Biochemist: The target is a Mor transcription activator domain-containing protein from Weeksellaceae, possibly just one domain of it.

Target sequence: MEIKNKGTVKDLISENLEIFFKLDLLGIKNINTAIDYLSICETYQKYLWIKKKSDREKVVADHCKVSIISVKRALLLMNQEIIIEDKNLTS

Starting nanobody: QVQLVESGGGLVQAGGSLRLSCAASGSTFSDYIPGWYRQAPGKQRELVATILDEDIINYADSVKGRFTISRDNAKNTVYLQMNSLKPEDTAVYYCRHFRYTYDGDPTYWGQGTQVTVSS

Here is the predicted structure of the unmutated complex.
Amino acid sequence: MEIKNKGTVKDLISENLEIFFKLDLLGIKNINTAIDYLSICETYQKYLWIKKKSDREKVVADHCKVSIISVKRALLLMNQEIIIEDKNLTS
Amino acid sequence: QVQLVESGGGLVQAGGSLRLSCAASGSTFSDYIPGWYRQAPGKQRELVATILDEDIINYADSVKGRFTISRDNAKNTVYLQMNSLKPEDTAVYYCRHFRYTYDGDPTYWGQGTQVTVSS
Repeated sequence: MEIKNKGTVKDLISENLEIFFKLDLLGIKNINTAIDYLSICETYQKYLWIKKKSDREKVVADHCKVSIISVKRALLLMNQEIIIEDKNLTS
Repeated sequence: QVQLVESGGGLVQAGGSLRLSCAASGSTFSDYIPGWYRQAPGKQRELVATILDEDIINYADSVKGRFTISRDNAKNTVYLQMNSLKPEDTAVYYCRHFRYTYDGDPTYWGQGTQVTVSS
């Protein structure tokens, strides 16, 4: 099913609870961290033309106004696979 | 295209150790973010460990303190040192390489190596 465009906060969280639980287990403990990490990853992709990895990480950190460690943590955590059980296949 | 070859799996007694290796060919290894996943029968595949560099590593809680991931960029190889093995560590272990790109984020998987820990 496609992502719903409308719903109550309760319903949308309830329908996606497994995703929130799995993010918490990865160490993405709050929504601000998730948003920051997504922004870091998107910015990193914009600077892929910088060939030296350490220079790229520094530029991204400066652009996002975060530490280099935060950039590296985002890159490591945000690529991890999450498997969500398909309710249509569960009986 | 990147090809991944795992080795080092096998049968071991509980409390024992194994070292897994994953050699990569094809693309520049240093641009990839390598990791190890595992899948036990009847369970979903789960993260074991992943490494960006020596200072930035993530482990599943269940393996912290027992497993150590490392990478050797000169040999295009990622390792998983598994100590104090438990029966619940029994699974097929998969090497994974991930890369951020402009138009897709490719993920490559090895074929897996069986680890069996007897009690």

How does the nanobody sit?

Structural biologist: The structures and binding outcomes here are all model predictions, not measurements. Numbering is sequential along each chain, with no antibody scheme. The nanobody's CDR2 lies against the target helix bearing Lys72 and Leu76, while CDR3 reaches the target's Gln45, Leu48, Leu75 and Asn79. Framework residues Tyr37, Arg45 and Trp109 meet the target's Glu81.

Biochemist: What do L52W and D55E do in CDR2?

Structural biologist: Predicted affinity rises. Binder Leu52 touches only target Lys72, whereas tryptophan also covers the target's Tyr44, Lys53, Glu57, Leu75 and Leu76, hydrogen bonding to Glu57 and, through its backbone, Lys53. Binder Asp55 has no steady contact, but the longer glutamate reaches target Ile69 and forms a salt bridge with Lys72. Either substitution could contribute, and both pass into the current lead.

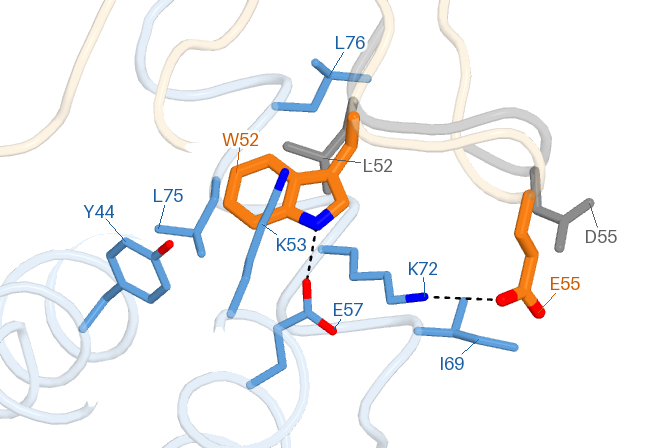
L52W and D55E near target Lys53, Glu57, Ile69 and Lys72, with old side chains gray, new ones orange and target residues blue. The close-ups each come from a single predicted structure, whose polar contacts are dashed; the text goes by what most predictions agree on, which may be fewer bonds.

Biochemist: And W52L with F98L?

Structural biologist: This mutant ranks far lower than the current lead. Binder position 52 shrinks back to touching only target Lys72. In CDR3, Leu98 meets target Gln80 instead of Asn79, and framework Tyr37 loses target Glu81. Removing both aromatic rings seems to disturb the fit.

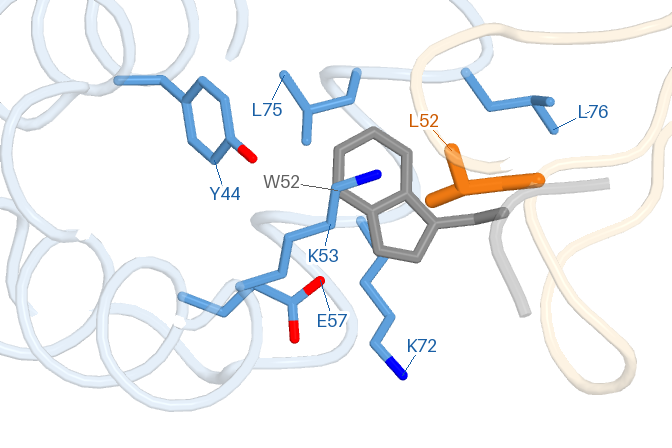
W52L beside target Tyr44, Glu57, Lys72 and Leu76.

Biochemist: What about D53L with Y102H?

Structural biologist: They are expected to hurt badly, and no reliable pose emerges. Leucine cannot make binder Asp53's salt bridge to target Lys72. In CDR3, histidine may be too short to copy Tyr102, which rests on target Leu48 and hydrogen bonds to the Trp49 backbone.

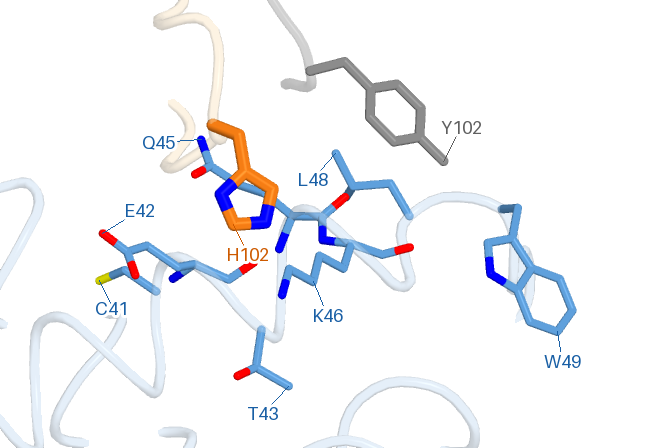
Y102H overlaid on the current lead's pose, near target Gln45, Leu48 and Trp49.

Biochemist: Suppose W52L comes with Y102R.

Structural biologist: That is expected to be a weaker binder. Binder Leu52 keeps target Lys72 and Leu76 but gives up the rest of the tryptophan's patch. Binder Arg102 still lies on target Leu48, with its backbone partner switching from target Trp49 to Gln45. Both mutants with W52L decline, suggesting that the large ring matters.

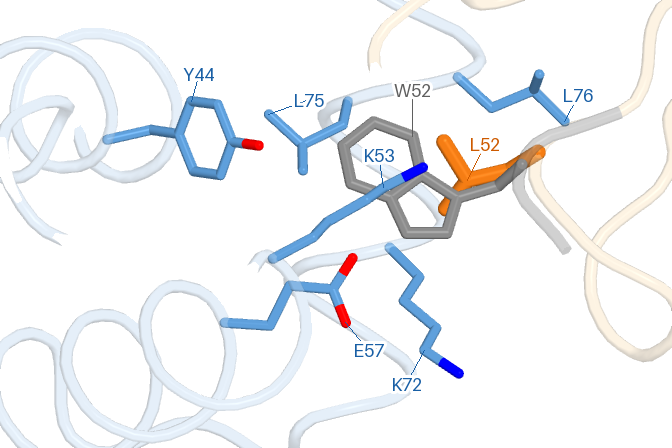
W52L with target Lys53, Glu57, Lys72 and Leu76.

Biochemist: How do I33L and D105L fare?

Structural biologist: Predicted affinity falls steeply. In CDR1, Ile33 contacts target Asn79, while leucine only grazes target Leu75. In CDR3, Asp105 hydrogen bonds to target Gln45, which a leucine side chain cannot do. Those losses may contribute, though they seem modest for such a drop.

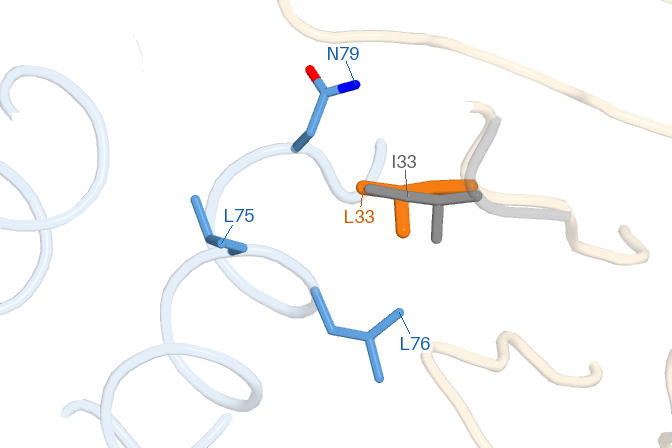
I33L near target Leu75, Leu76 and Asn79.

Biochemist: T50M together with W52E?

Structural biologist: The pair is predicted to be strongly deleterious, leaving the placement uncertain. Methionine may crowd the spot where binder Thr50 meets target Leu76. Glutamate removes binder Trp52's broad surface and would bring negative charge near target Glu57.

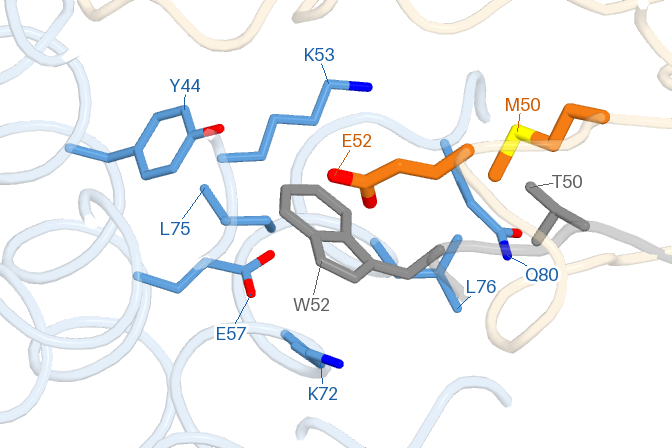
W52E and T50M among target Glu57, Lys72, Leu76 and Gln80.

Biochemist: What happens with E55D and Y102R?

Structural biologist: The mutant ranks much lower, with no trustworthy complex. Aspartate at binder position 55 probably falls short of target Lys72, as it does in the starting design. Y102R removes the ring against target Leu48, but it retains a pose alongside W52L, so it may not explain everything.

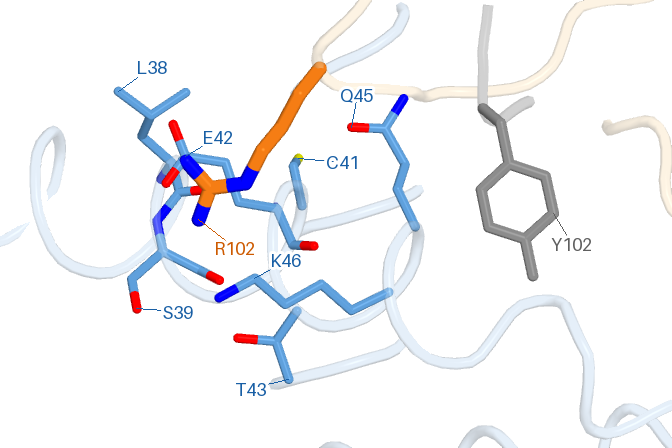
Y102R superposed on the current lead's pose, near target Glu42, Gln45 and Lys46.

Biochemist: And T50E plus I56K in CDR2?

Structural biologist: Expect a far weaker binder, one the model cannot place with confidence. Binder Ile56 lies along target Lys72 and Arg73, which could repel a lysine. Glutamate at binder position 50 would put a charge against the target's hydrophobic Leu76.

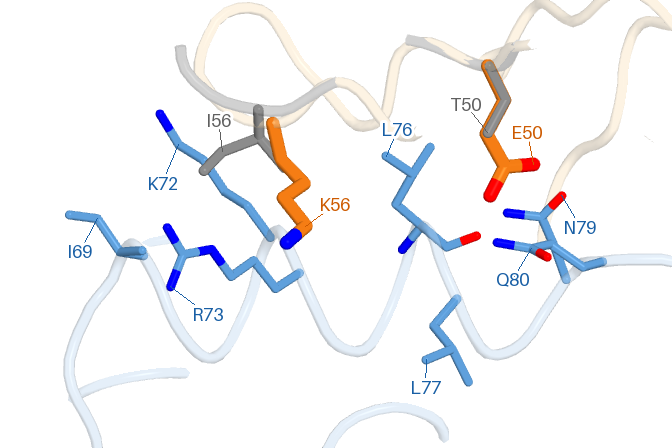
I56K and T50E laid onto the current lead's pose, near target Lys72, Arg73 and Leu76.

Biochemist: What about T50Y and I56D at those same positions?

Structural biologist: Predicted affinity again falls sharply, and the pose is unresolved. Aspartate complements target Lys72 and Arg73 in charge, but binder Ile56 may matter for nonpolar packing along their side chains. Tyrosine could also be too bulky beside target Leu76.

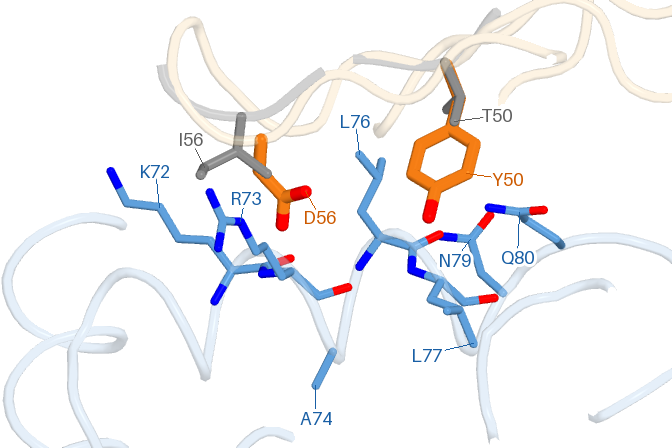
I56D and T50Y overlaid on the current lead's pose, near target Lys72, Arg73 and Leu76.

Biochemist: How does D53K do with F98P?

Structural biologist: They are expected to hurt greatly, and no convincing arrangement appears. Binder Lys53 might suit nearby target Glu57, but it would replace the salt bridge to target Lys72 with repulsion. Proline removes binder Phe98's ring from target Asn79 and may distort CDR3.

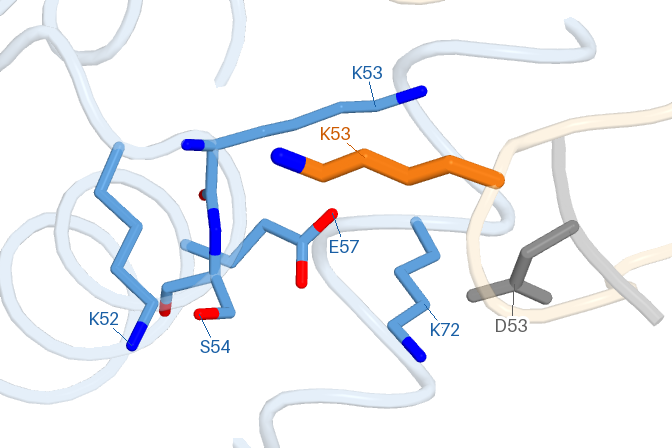
D53K placed on the current lead's pose, near target Lys53, Glu57 and Lys72.

Biochemist: R96T and T101I, both in CDR3?

Structural biologist: This mutant ranks far lower and has no dependable pose. Binder Arg96 hydrogen bonds to both the side chain and backbone of target Asn79, probably beyond threonine's reach. Binder Thr101 bonds to target Gln45 through its backbone, so any cost of isoleucine is less obvious.

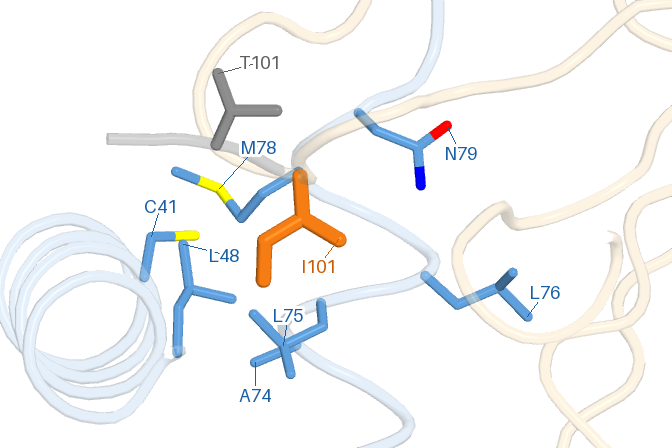
T101I superposed on the current lead's pose, near target Leu48, Leu75 and Asn79.

Biochemist: What of I51L with W52Q?

Structural biologist: The predicted effect is severely deleterious, with the docking left in doubt. Binder Ile51 only brushes target Leu76, making position 52 the likelier cause. Glutamine can hydrogen bond, but lacks tryptophan's flat surface for target Leu75 and Leu76.

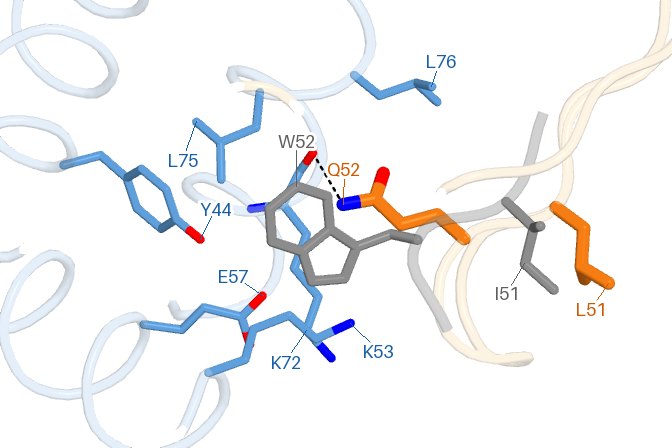
W52Q and I51L beside target Glu57, Leu75 and Leu76.

Biochemist: And D53S with I56R?

Structural biologist: Predicted affinity drops a long way, and the binding mode is unclear. The binder loses an acid paired with target Lys72 and gains a positive charge beside target Lys72 and Arg73. Both plausibly work against this basic patch.

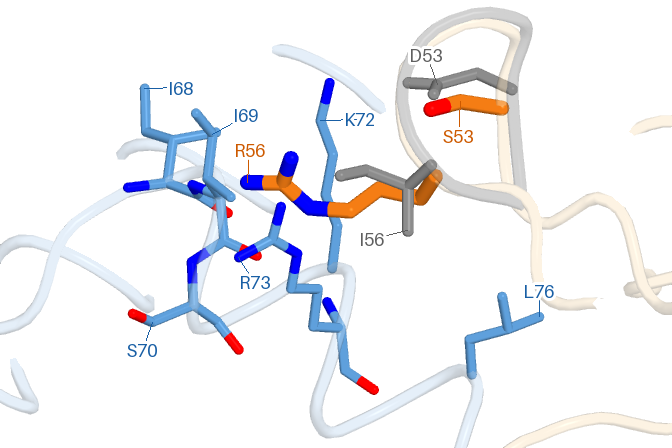
I56R and D53S laid onto the current lead's pose, near target Ile69, Lys72 and Arg73.

Biochemist: What do I33R and I51D give?

Structural biologist: A much weaker binder is expected, without a credible pose. Arginine may not fit where binder Ile33 meets target Asn79. Binder Ile51 hardly contacts the target, so aspartate might instead upset the nanobody's own packing.

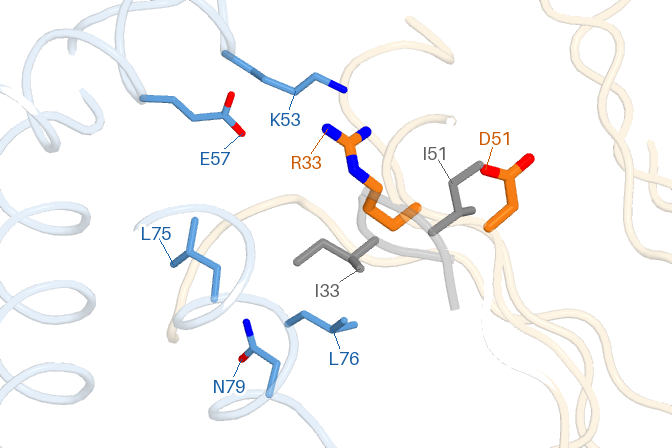
I33R and I51D near target Leu75, Leu76 and Asn79.

Biochemist: D31W alongside D105R?

Structural biologist: They are predicted to be highly deleterious, and the complex is poorly defined. In CDR1, Asp31 only skims target Arg56, while binder Asp105 hydrogen bonds to target Gln45. Losing both acids might disfavor a lysine-rich target, but the contacts alone explain little.

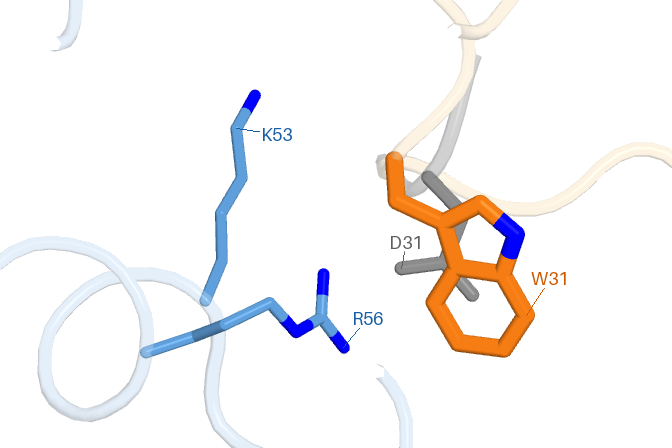
D31W overlaid on the current lead's pose, near target Lys53 and Arg56.

Biochemist: How about R96L and Y102F?

Structural biologist: The mutant ranks far lower, with no settled placement. Leucine cannot reproduce binder Arg96's bonds to target Asn79. Phenylalanine keeps a ring for target Leu48, but lacks the hydroxyl that probably links binder Tyr102 to the target's Trp49 backbone.

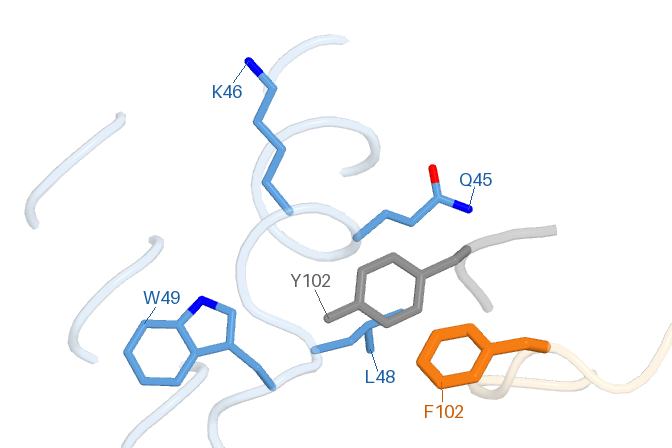
Y102F placed on the current lead's pose, near target Gln45, Leu48 and Trp49.

Biochemist: And N58W with T101G?

Structural biologist: These are expected to help. In the current lead's CDR2, Asn58 only grazes target Leu76 and Gln80. Tryptophan reaches the target's Leu26 and Leu77 and hydrogen bonds to the Leu26 backbone. Binder Gly101 keeps the backbone bond to target Gln45. The binder's Tyr37 and Thr50 gain hydrogen bonds to target Gln80, although its Trp52 leaves target Tyr44 and its Ile33 leaves Asn79. Covering the leucines is a plausible reason, but glycine's share is unknown. This mutant becomes the current lead.

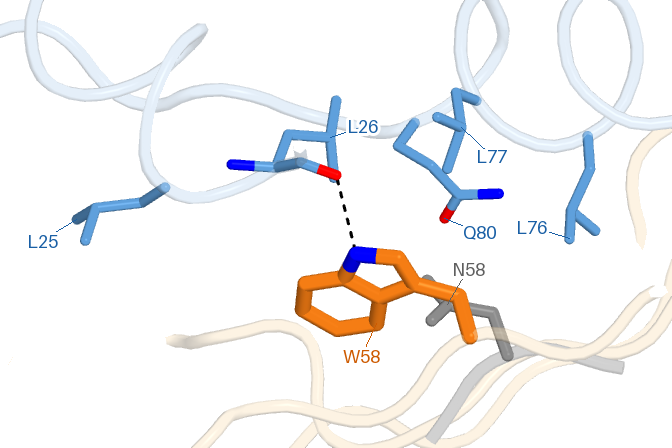
N58W beside target Leu26, Leu76, Leu77 and Gln80.

Biochemist: What do F98L and Y100F do in CDR3?

Structural biologist: Predicted affinity falls heavily. Binder Leu98 still touches target Asn79, and binder Phe100 still packs against target Tyr44, Leu75 and Asn79. However, the bond to the target's Leu75 backbone goes, presumably with the tyrosine hydroxyl. Binder Arg96 also loses its bonds to target Asn79, and binder Gly101 its bond to Gln45. Packing alone seems insufficient for this loop.

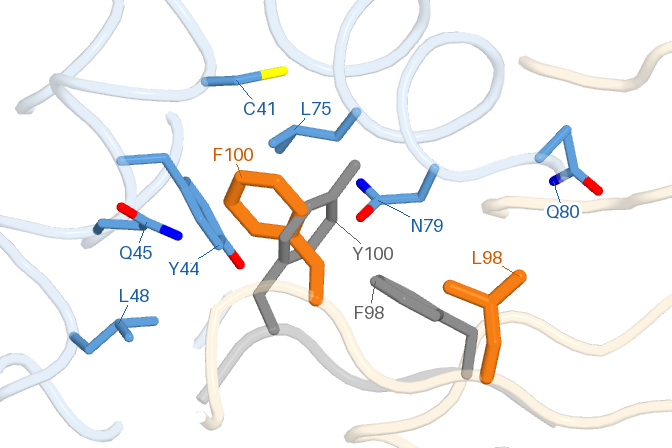
Y100F and F98L among target Tyr44, Gln45, Leu75 and Asn79.

Biochemist: Which design comes out best overall?

Structural biologist: The one carrying L52W, D55E, N58W and T101G. It ranks far higher than the start, with a confidently predicted interface.

Final nanobody: QVQLVESGGGLVQAGGSLRLSCAASGSTFSDYIPGWYRQAPGKQRELVATIWDEEIIWYADSVKGRFTISRDNAKNTVYLQMNSLKPEDTAVYYCRHFRYGYDGDPTYWGQGTQVTVSS

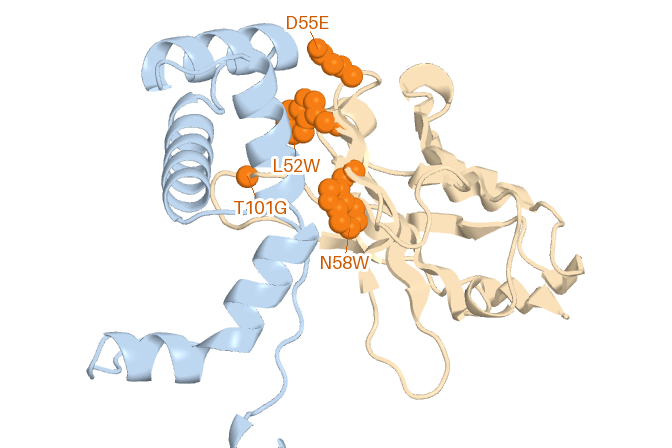
The whole final complex, with the target pale blue, the binder pale orange and side chains that differ from the start as orange spheres.

Biochemist: So what does this target want from a binder?

Structural biologist: The predictions favor large aromatics in CDR2: Trp52 over target Leu75 and Leu76, bonded to Glu57, and Trp58 against target Leu26 and Leu77. Around target Lys72, they favor the binder's acidic Asp53 and Glu55, with nonpolar Ile56 alongside. The binder's small Thr50 fits by target Leu76 and Gln80.

In CDR3, they favor Arg96 and Phe98 at target Asn79, and tyrosines at 100 and 102 that combine packing with hydrogen bonds to the target backbone. Glycine is accommodated at binder position 101. Framework Tyr37, Arg45 and Trp109 hold target Glu81, though they are never varied.

The predictions argue against positive charge facing target Lys72 and Arg73, smaller residues at binder position 52, bulky or charged ones at 50, and stripping CDR3 of its hydrogen-bonding groups. Since substitutions always come in pairs, each single-position preference remains an inference.